The target is an AsnC family transcriptional regulator from Rhodobacterales.

Target sequence: MSTCLFIQIRCKPGTTYKVAEDIARREIHSEMYSTSGDYDLLMKLYVPSDEDVGKYVNDNLLVVKGIERSLTTMTYKVF

Starting antibody Fv, with its heavy chain (HC) and light chain (LC) each numbered sequentially: VH: EVQLVESGGGLVQPGGSLRLSCAASGYRLETHTNNWVRQAPGKGLEWVGRIHPIIGRLQYSGKFKGRFTISADTSKNTAYLQMNSLRAEDTAVYYCARDNTDGDGGGFVWGQGTLVTVSS VL: DIQMTQSPSSLSASVGDRVTITCRSSQSMDNLFSFSFLEWYQQKPGKAPKLLIYKTSNLASGVPSRFSGSGSGTDFTLTISSLQPEDFATYYCFQFNRLLNTFGQGTKVEIK

All structures and binding effects here are model predictions, so experiments could tell a different story.

What happens with LC F35L and LC F37L? The design ranks far lower than the start, which remains the working design. The phenylalanines lie along a target helix, together covering Y17, A20, E21, A24 and R25. With leucines, the model cannot place the antibody reliably, which suggests that this surface needs at least one broad ring.

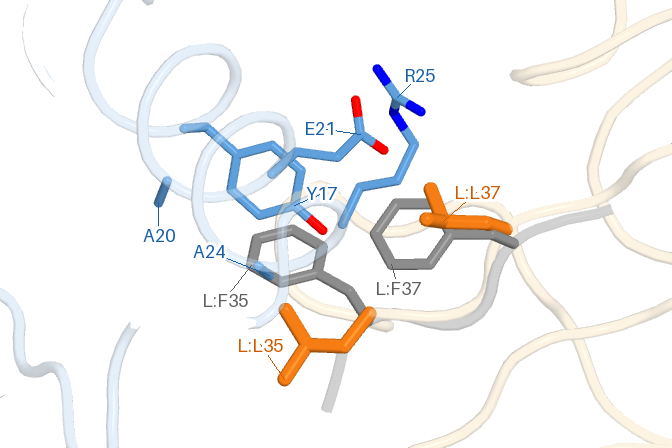
LC F35L and F37L overlaid on the earlier pose, with old side chains gray, new ones orange, and target Y17, A20, E21, A24 and R25 blue. These views use one predicted model apiece and draw its polar contacts as dashes; a bond that most other predictions lack is treated as absent in the text.

How about HC G103A, LC F37M and LC Y54S? This design also ranks far lower, and its binding mode is uncertain. LC F37 and Y54 both rest against target R25, which HC G103 only grazes. Losing the rings around that arginine is a plausible cause, though no change is tested alone.

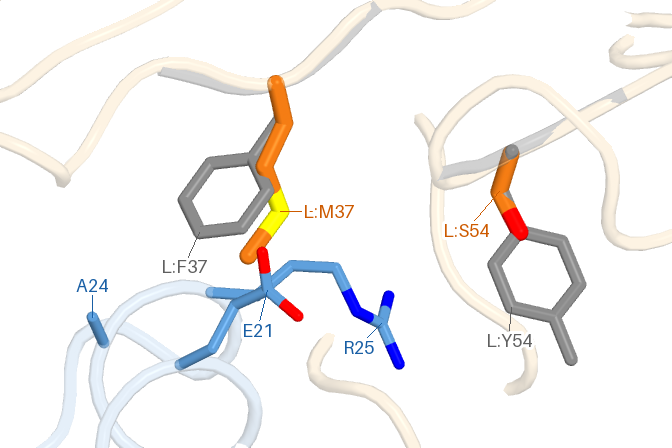
LC F37M and Y54S overlaid on the earlier pose, beside target E21, A24 and R25.

What do HC T33S and HC I55L do? The result ranks higher and becomes the working design. Serine keeps the hydrogen bond to target E27, while leucine stays against H29 and S30 but leaves I28. HC R57 gains a hydrogen bond to the backbone of target H29, and HC T101 loses contact with target R26. A slightly different seating of the loops may explain the gain.

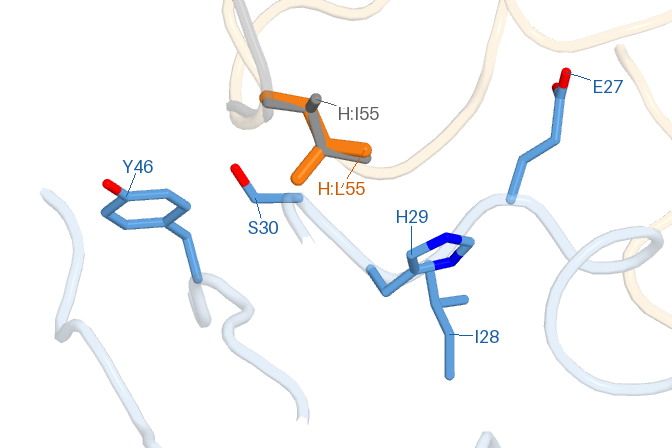
HC I55L beside target E27, I28, H29, S30 and Y46.

Where do HC R28Y and LC F96W leave the design? It ranks lower, so neither is kept. HC R28 forms salt bridges with target D50 and E51 and touches P48, whereas tyrosine only leans on E51. The tryptophan adds contact with target E27 to that with R25, but apparently too little to offset the lost charge pairing.

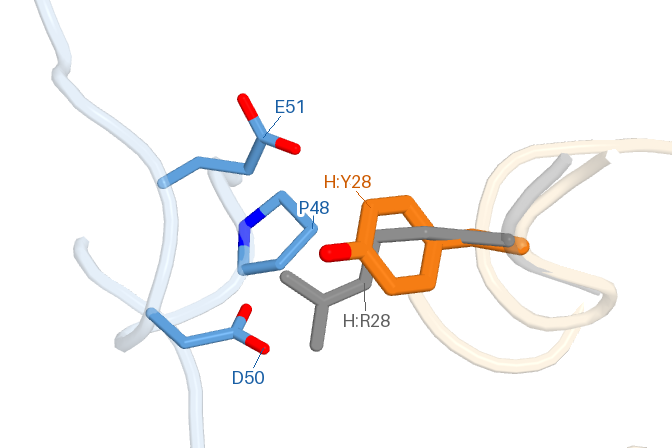
HC R28Y beside target P48, D50 and E51.

What comes of HC S33A, LC E39K and LC Y54W? Together they rank far lower. Alanine cannot hydrogen bond to target E27 as serine does, and the lysine removes the salt bridge between LC E39 and target R25. Tryptophan still contacts R25, so the polar losses are the likelier explanation.

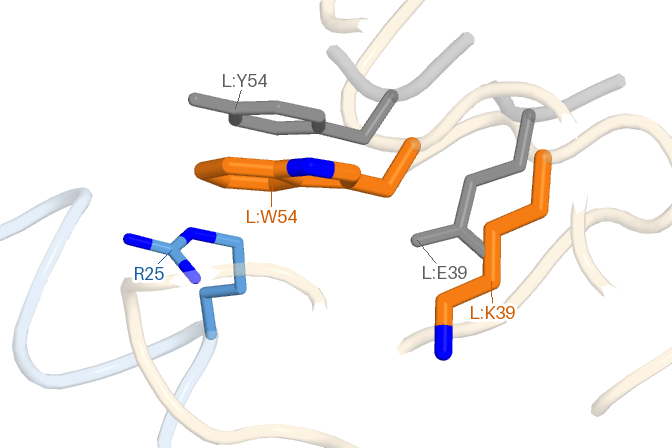
LC Y54W and E39K around target R25.

How does a design with HC S33F, HC I54V and LC F37S fare? It ranks far lower, with no dependable docking. The changes replace a hydroxyl at target E27 with a bulky ring, shorten the isoleucine that meets target S2, Y46, V47 and P48, and take a ring off the target helix. Any of these could be responsible.

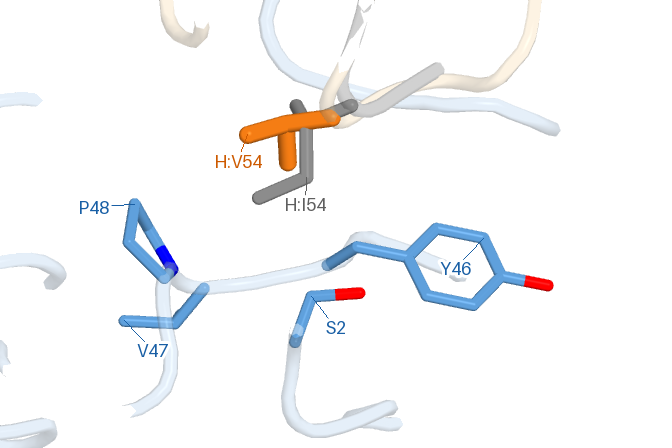
HC I54V beside target S2, Y46, V47 and P48.

What if HC G103W is paired with LC F35K? The pair ranks far lower, and the model settles on no clear complex. Tryptophan may be too large where glycine skims target R25 and R26. Lysine, meanwhile, puts a charge where phenylalanine covers the small, nonpolar A20 and A24 of the target.

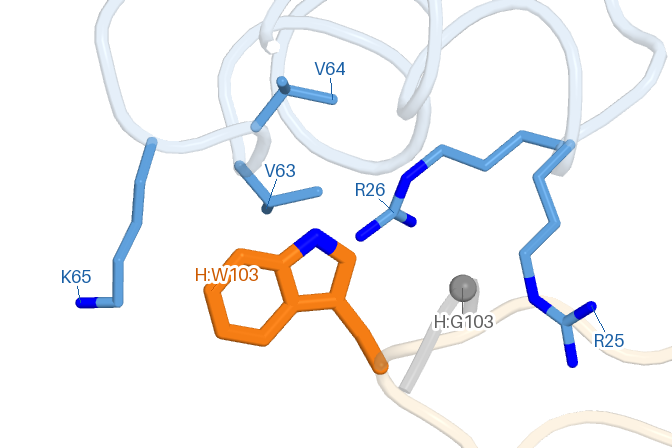
HC G103W overlaid on the earlier pose, near target R25, R26, V63, V64 and K65.

And HC R57G, HC G103L and LC F96Y? Again the design ranks far lower, with an unreliable placement. Glycine removes the side chain that bonds to the backbone of target H29, and leucine may crowd the area near target R26. The effect of the tyrosine, at a position touching target R25, cannot be separated from these.

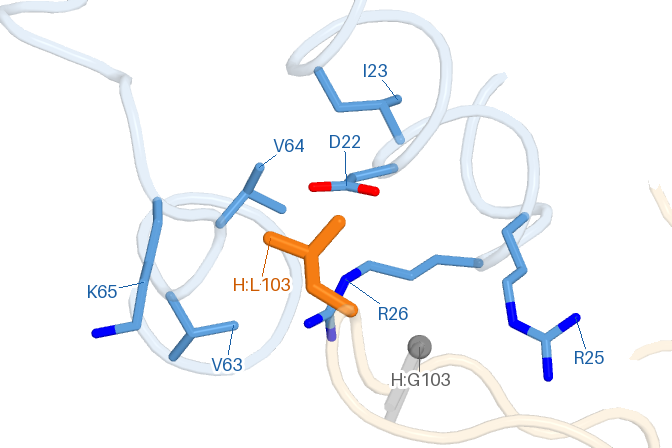
HC G103L overlaid on the earlier pose, near target residues including R25, R26 and V63.

What follows from HC L55T and HC D102E? This design ranks far lower, and its pose is uncertain. Threonine offers target H29 and S30 less nonpolar surface than leucine does. HC D102 bonds to target R26 through its own backbone, which glutamate could also do, so the old contacts explain the drop only in part.

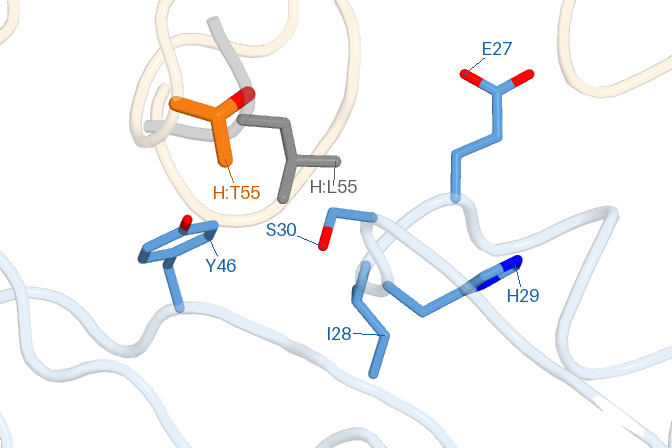
HC L55T beside target E27, I28, H29, S30 and Y46.

How do HC L55N, HC R57Q and LC K55L compare with the working design? They rank far lower, with no trustworthy complex. The HC changes alter both residues that hold target H29. Leucine at LC 55 removes a like charge near target K18 but also forfeits the salt bridge to D22, which may be a poor trade.

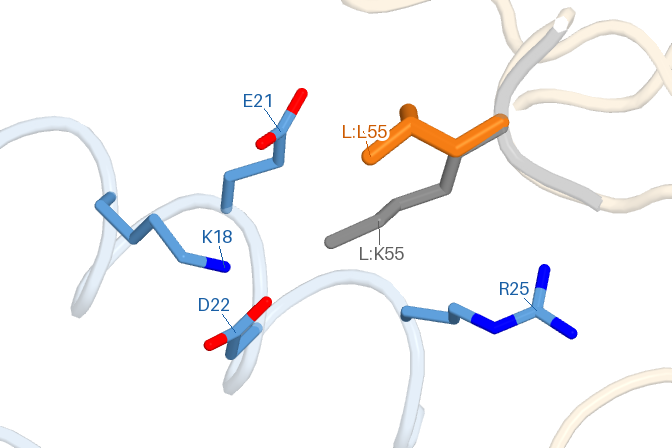
LC K55L overlaid on the earlier pose, beside target K18, E21, D22 and R25.

What is the effect of HC S33T, HC D99N and LC L99D? The design ranks higher, and all three carry forward. HC D99 holds a negative charge close to target E27, and the similarly sized, neutral asparagine turns that repulsion into a hydrogen bond. This is the likeliest source of the gain, since the restored threonine bonds to E27 as serine does and LC 99 makes no lasting contact. HC T101 and G103 also pick up contacts with target R26.

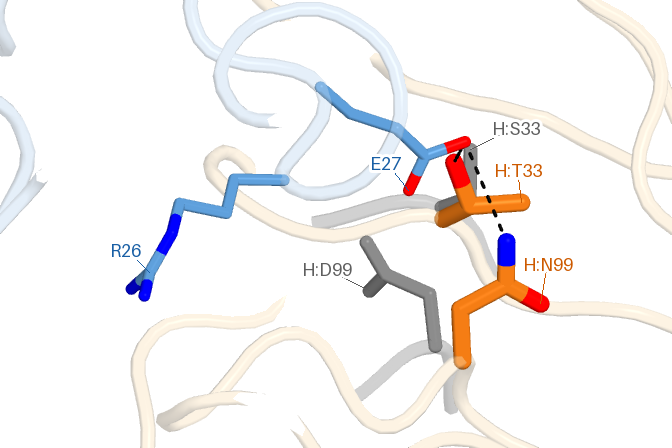
HC D99N and S33T beside target R26 and E27.

What about HC H52K, HC G103P and LC L32P? The ranking is about level, so the working design stays. Lysine reaches the backbone of target E27, while HC P103 exchanges a backbone hydrogen bond to target R26 for packing. LC 32 stays out of the interface. The gains and losses may simply cancel.

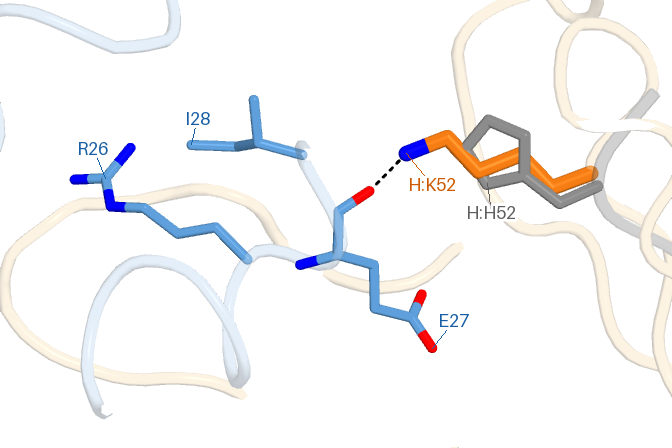
HC H52K beside target R26, E27 and I28.

How do LC S34G and LC F96Y turn out? They rank higher and join the working design. LC F96 only brushes target R25 at this stage, but tyrosine lies against R25 and E27 and hydrogen bonds to E27. HC T31 and H32 also gain hydrogen bonds to target Y56 and N60, respectively. LC 34 makes no steady contact, so the tyrosine probably drives the gain, and its earlier poor showing likely reflects the accompanying changes.

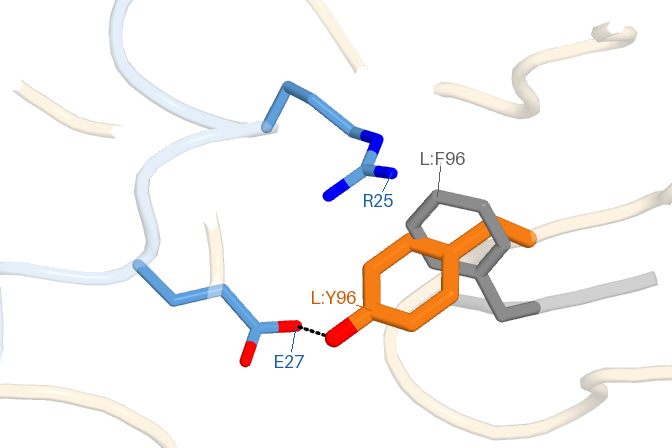
LC F96Y beside target R25 and E27.

Where do HC N100S, HC G103P and LC M29L land? This combination ranks higher and becomes the working design. Direct contacts do not explain why: both HC residues sit at the fringe of target R26, proline gives up a hydrogen bond, and LC 29 stays off the target. The loops may settle differently, as HC T33 shifts its bond to the backbone of target E27, HC N99 gains one to the backbone of R26, and HC L55 reaches target Y46.

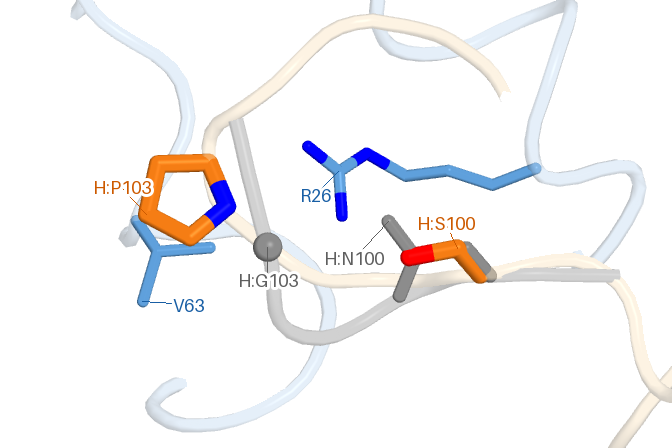
HC G103P and N100S near target R26 and V63.

What do HC R28H, HC G106P and LC N97S bring? The design ranks far lower. Histidine hydrogen bonds to target E51 but loses the salt bridge to D50, and HC I54 slips off target P48. Proline presses against target R25 yet may strain its own loop, while LC 97 remains marginal. The charge loss echoes HC R28Y, though neither is tested alone.

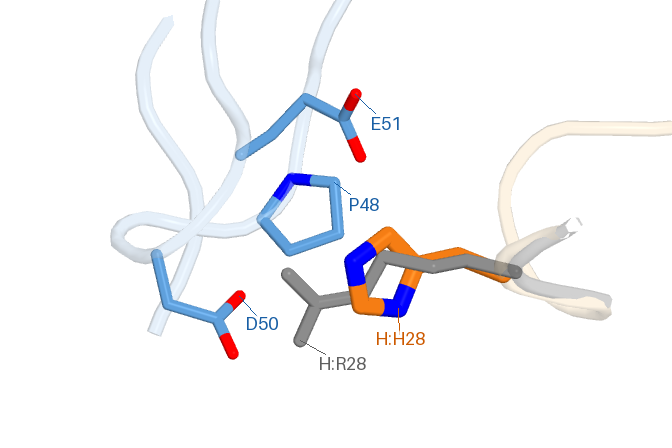
HC R28H beside target P48, D50 and E51.

What happens with HC H32Y, HC I54A and HC F108V? The result ranks far lower and cannot be docked with confidence. Alanine removes most of the side chain that meets target Y46, V47 and P48, and tyrosine may not reproduce the histidine's bond to target N60. HC F108 hardly reaches the target, so any effect there is probably on the antibody's own structure.

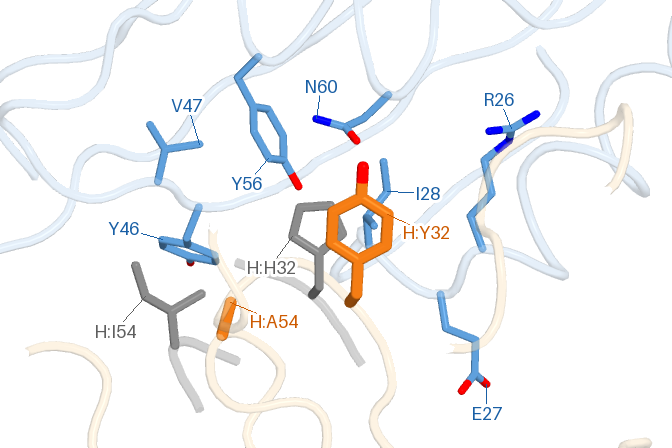
HC I54A and H32Y overlaid on the earlier pose, near target residues including Y46, V47, Y56 and N60.

The best design overall carries HC I55L, D99N, N100S and G103P with LC M29L, S34G, F96Y and L99D. It ranks far higher than the start, and its interface is predicted with confidence.

Final sequence: VH: EVQLVESGGGLVQPGGSLRLSCAASGYRLETHTNNWVRQAPGKGLEWVGRIHPILGRLQYSGKFKGRFTISADTSKNTAYLQMNSLRAEDTAVYYCARNSTDPDGGGFVWGQGTLVTVSS VL: DIQMTQSPSSLSASVGDRVTITCRSSQSLDNLFGFSFLEWYQQKPGKAPKLLIYKTSNLASGVPSRFSGSGSGTDFTLTISSLQPEDFATYYCFQYNRDLNTFGQGTKVEIK

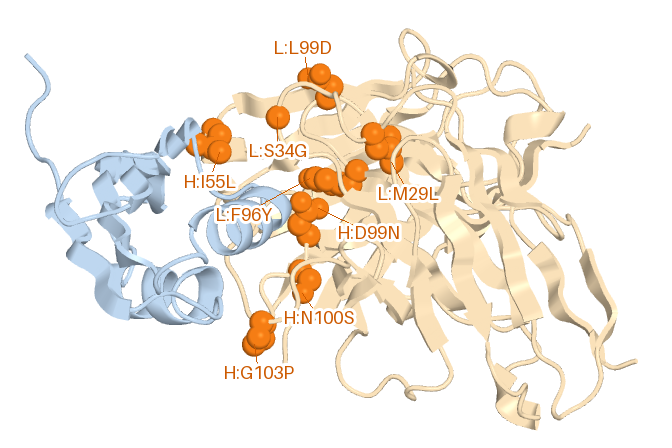
The final complex, with the target pale blue, the binder pale orange and side chains that differ from the start as orange spheres.

The predictions favor a binder that surrounds target R25, R26 and E27 with complementary partners. LC E39 pairs with R25, HC R50 pairs with E27, and LC Y96 offers both a ring and a hydroxyl. Neutral HC N99 and the neighboring loop backbone hydrogen bond to this stretch, and either threonine or serine serves at HC 33.

Around that center, the predictions favor aromatic rings at LC 35 and 37 against the target helix, and sizable aliphatic side chains at HC 54 and 55 against target H29, S30 and Y46 through P48. Positive charges at HC 28 and LC 55 meet the acidic patches at target D50 and at E21 and D22, while HC R57 and H32 supply hydrogen bonds.

Designs tend to rank lower when they shrink those nonpolar side chains or make them polar, break the salt bridges, or leave an acid beside target E27. At HC 103, glycine and proline are accepted, while alanine, leucine and tryptophan appear only in designs that rank far lower. Because every design combines changes, each of these preferences remains an inference.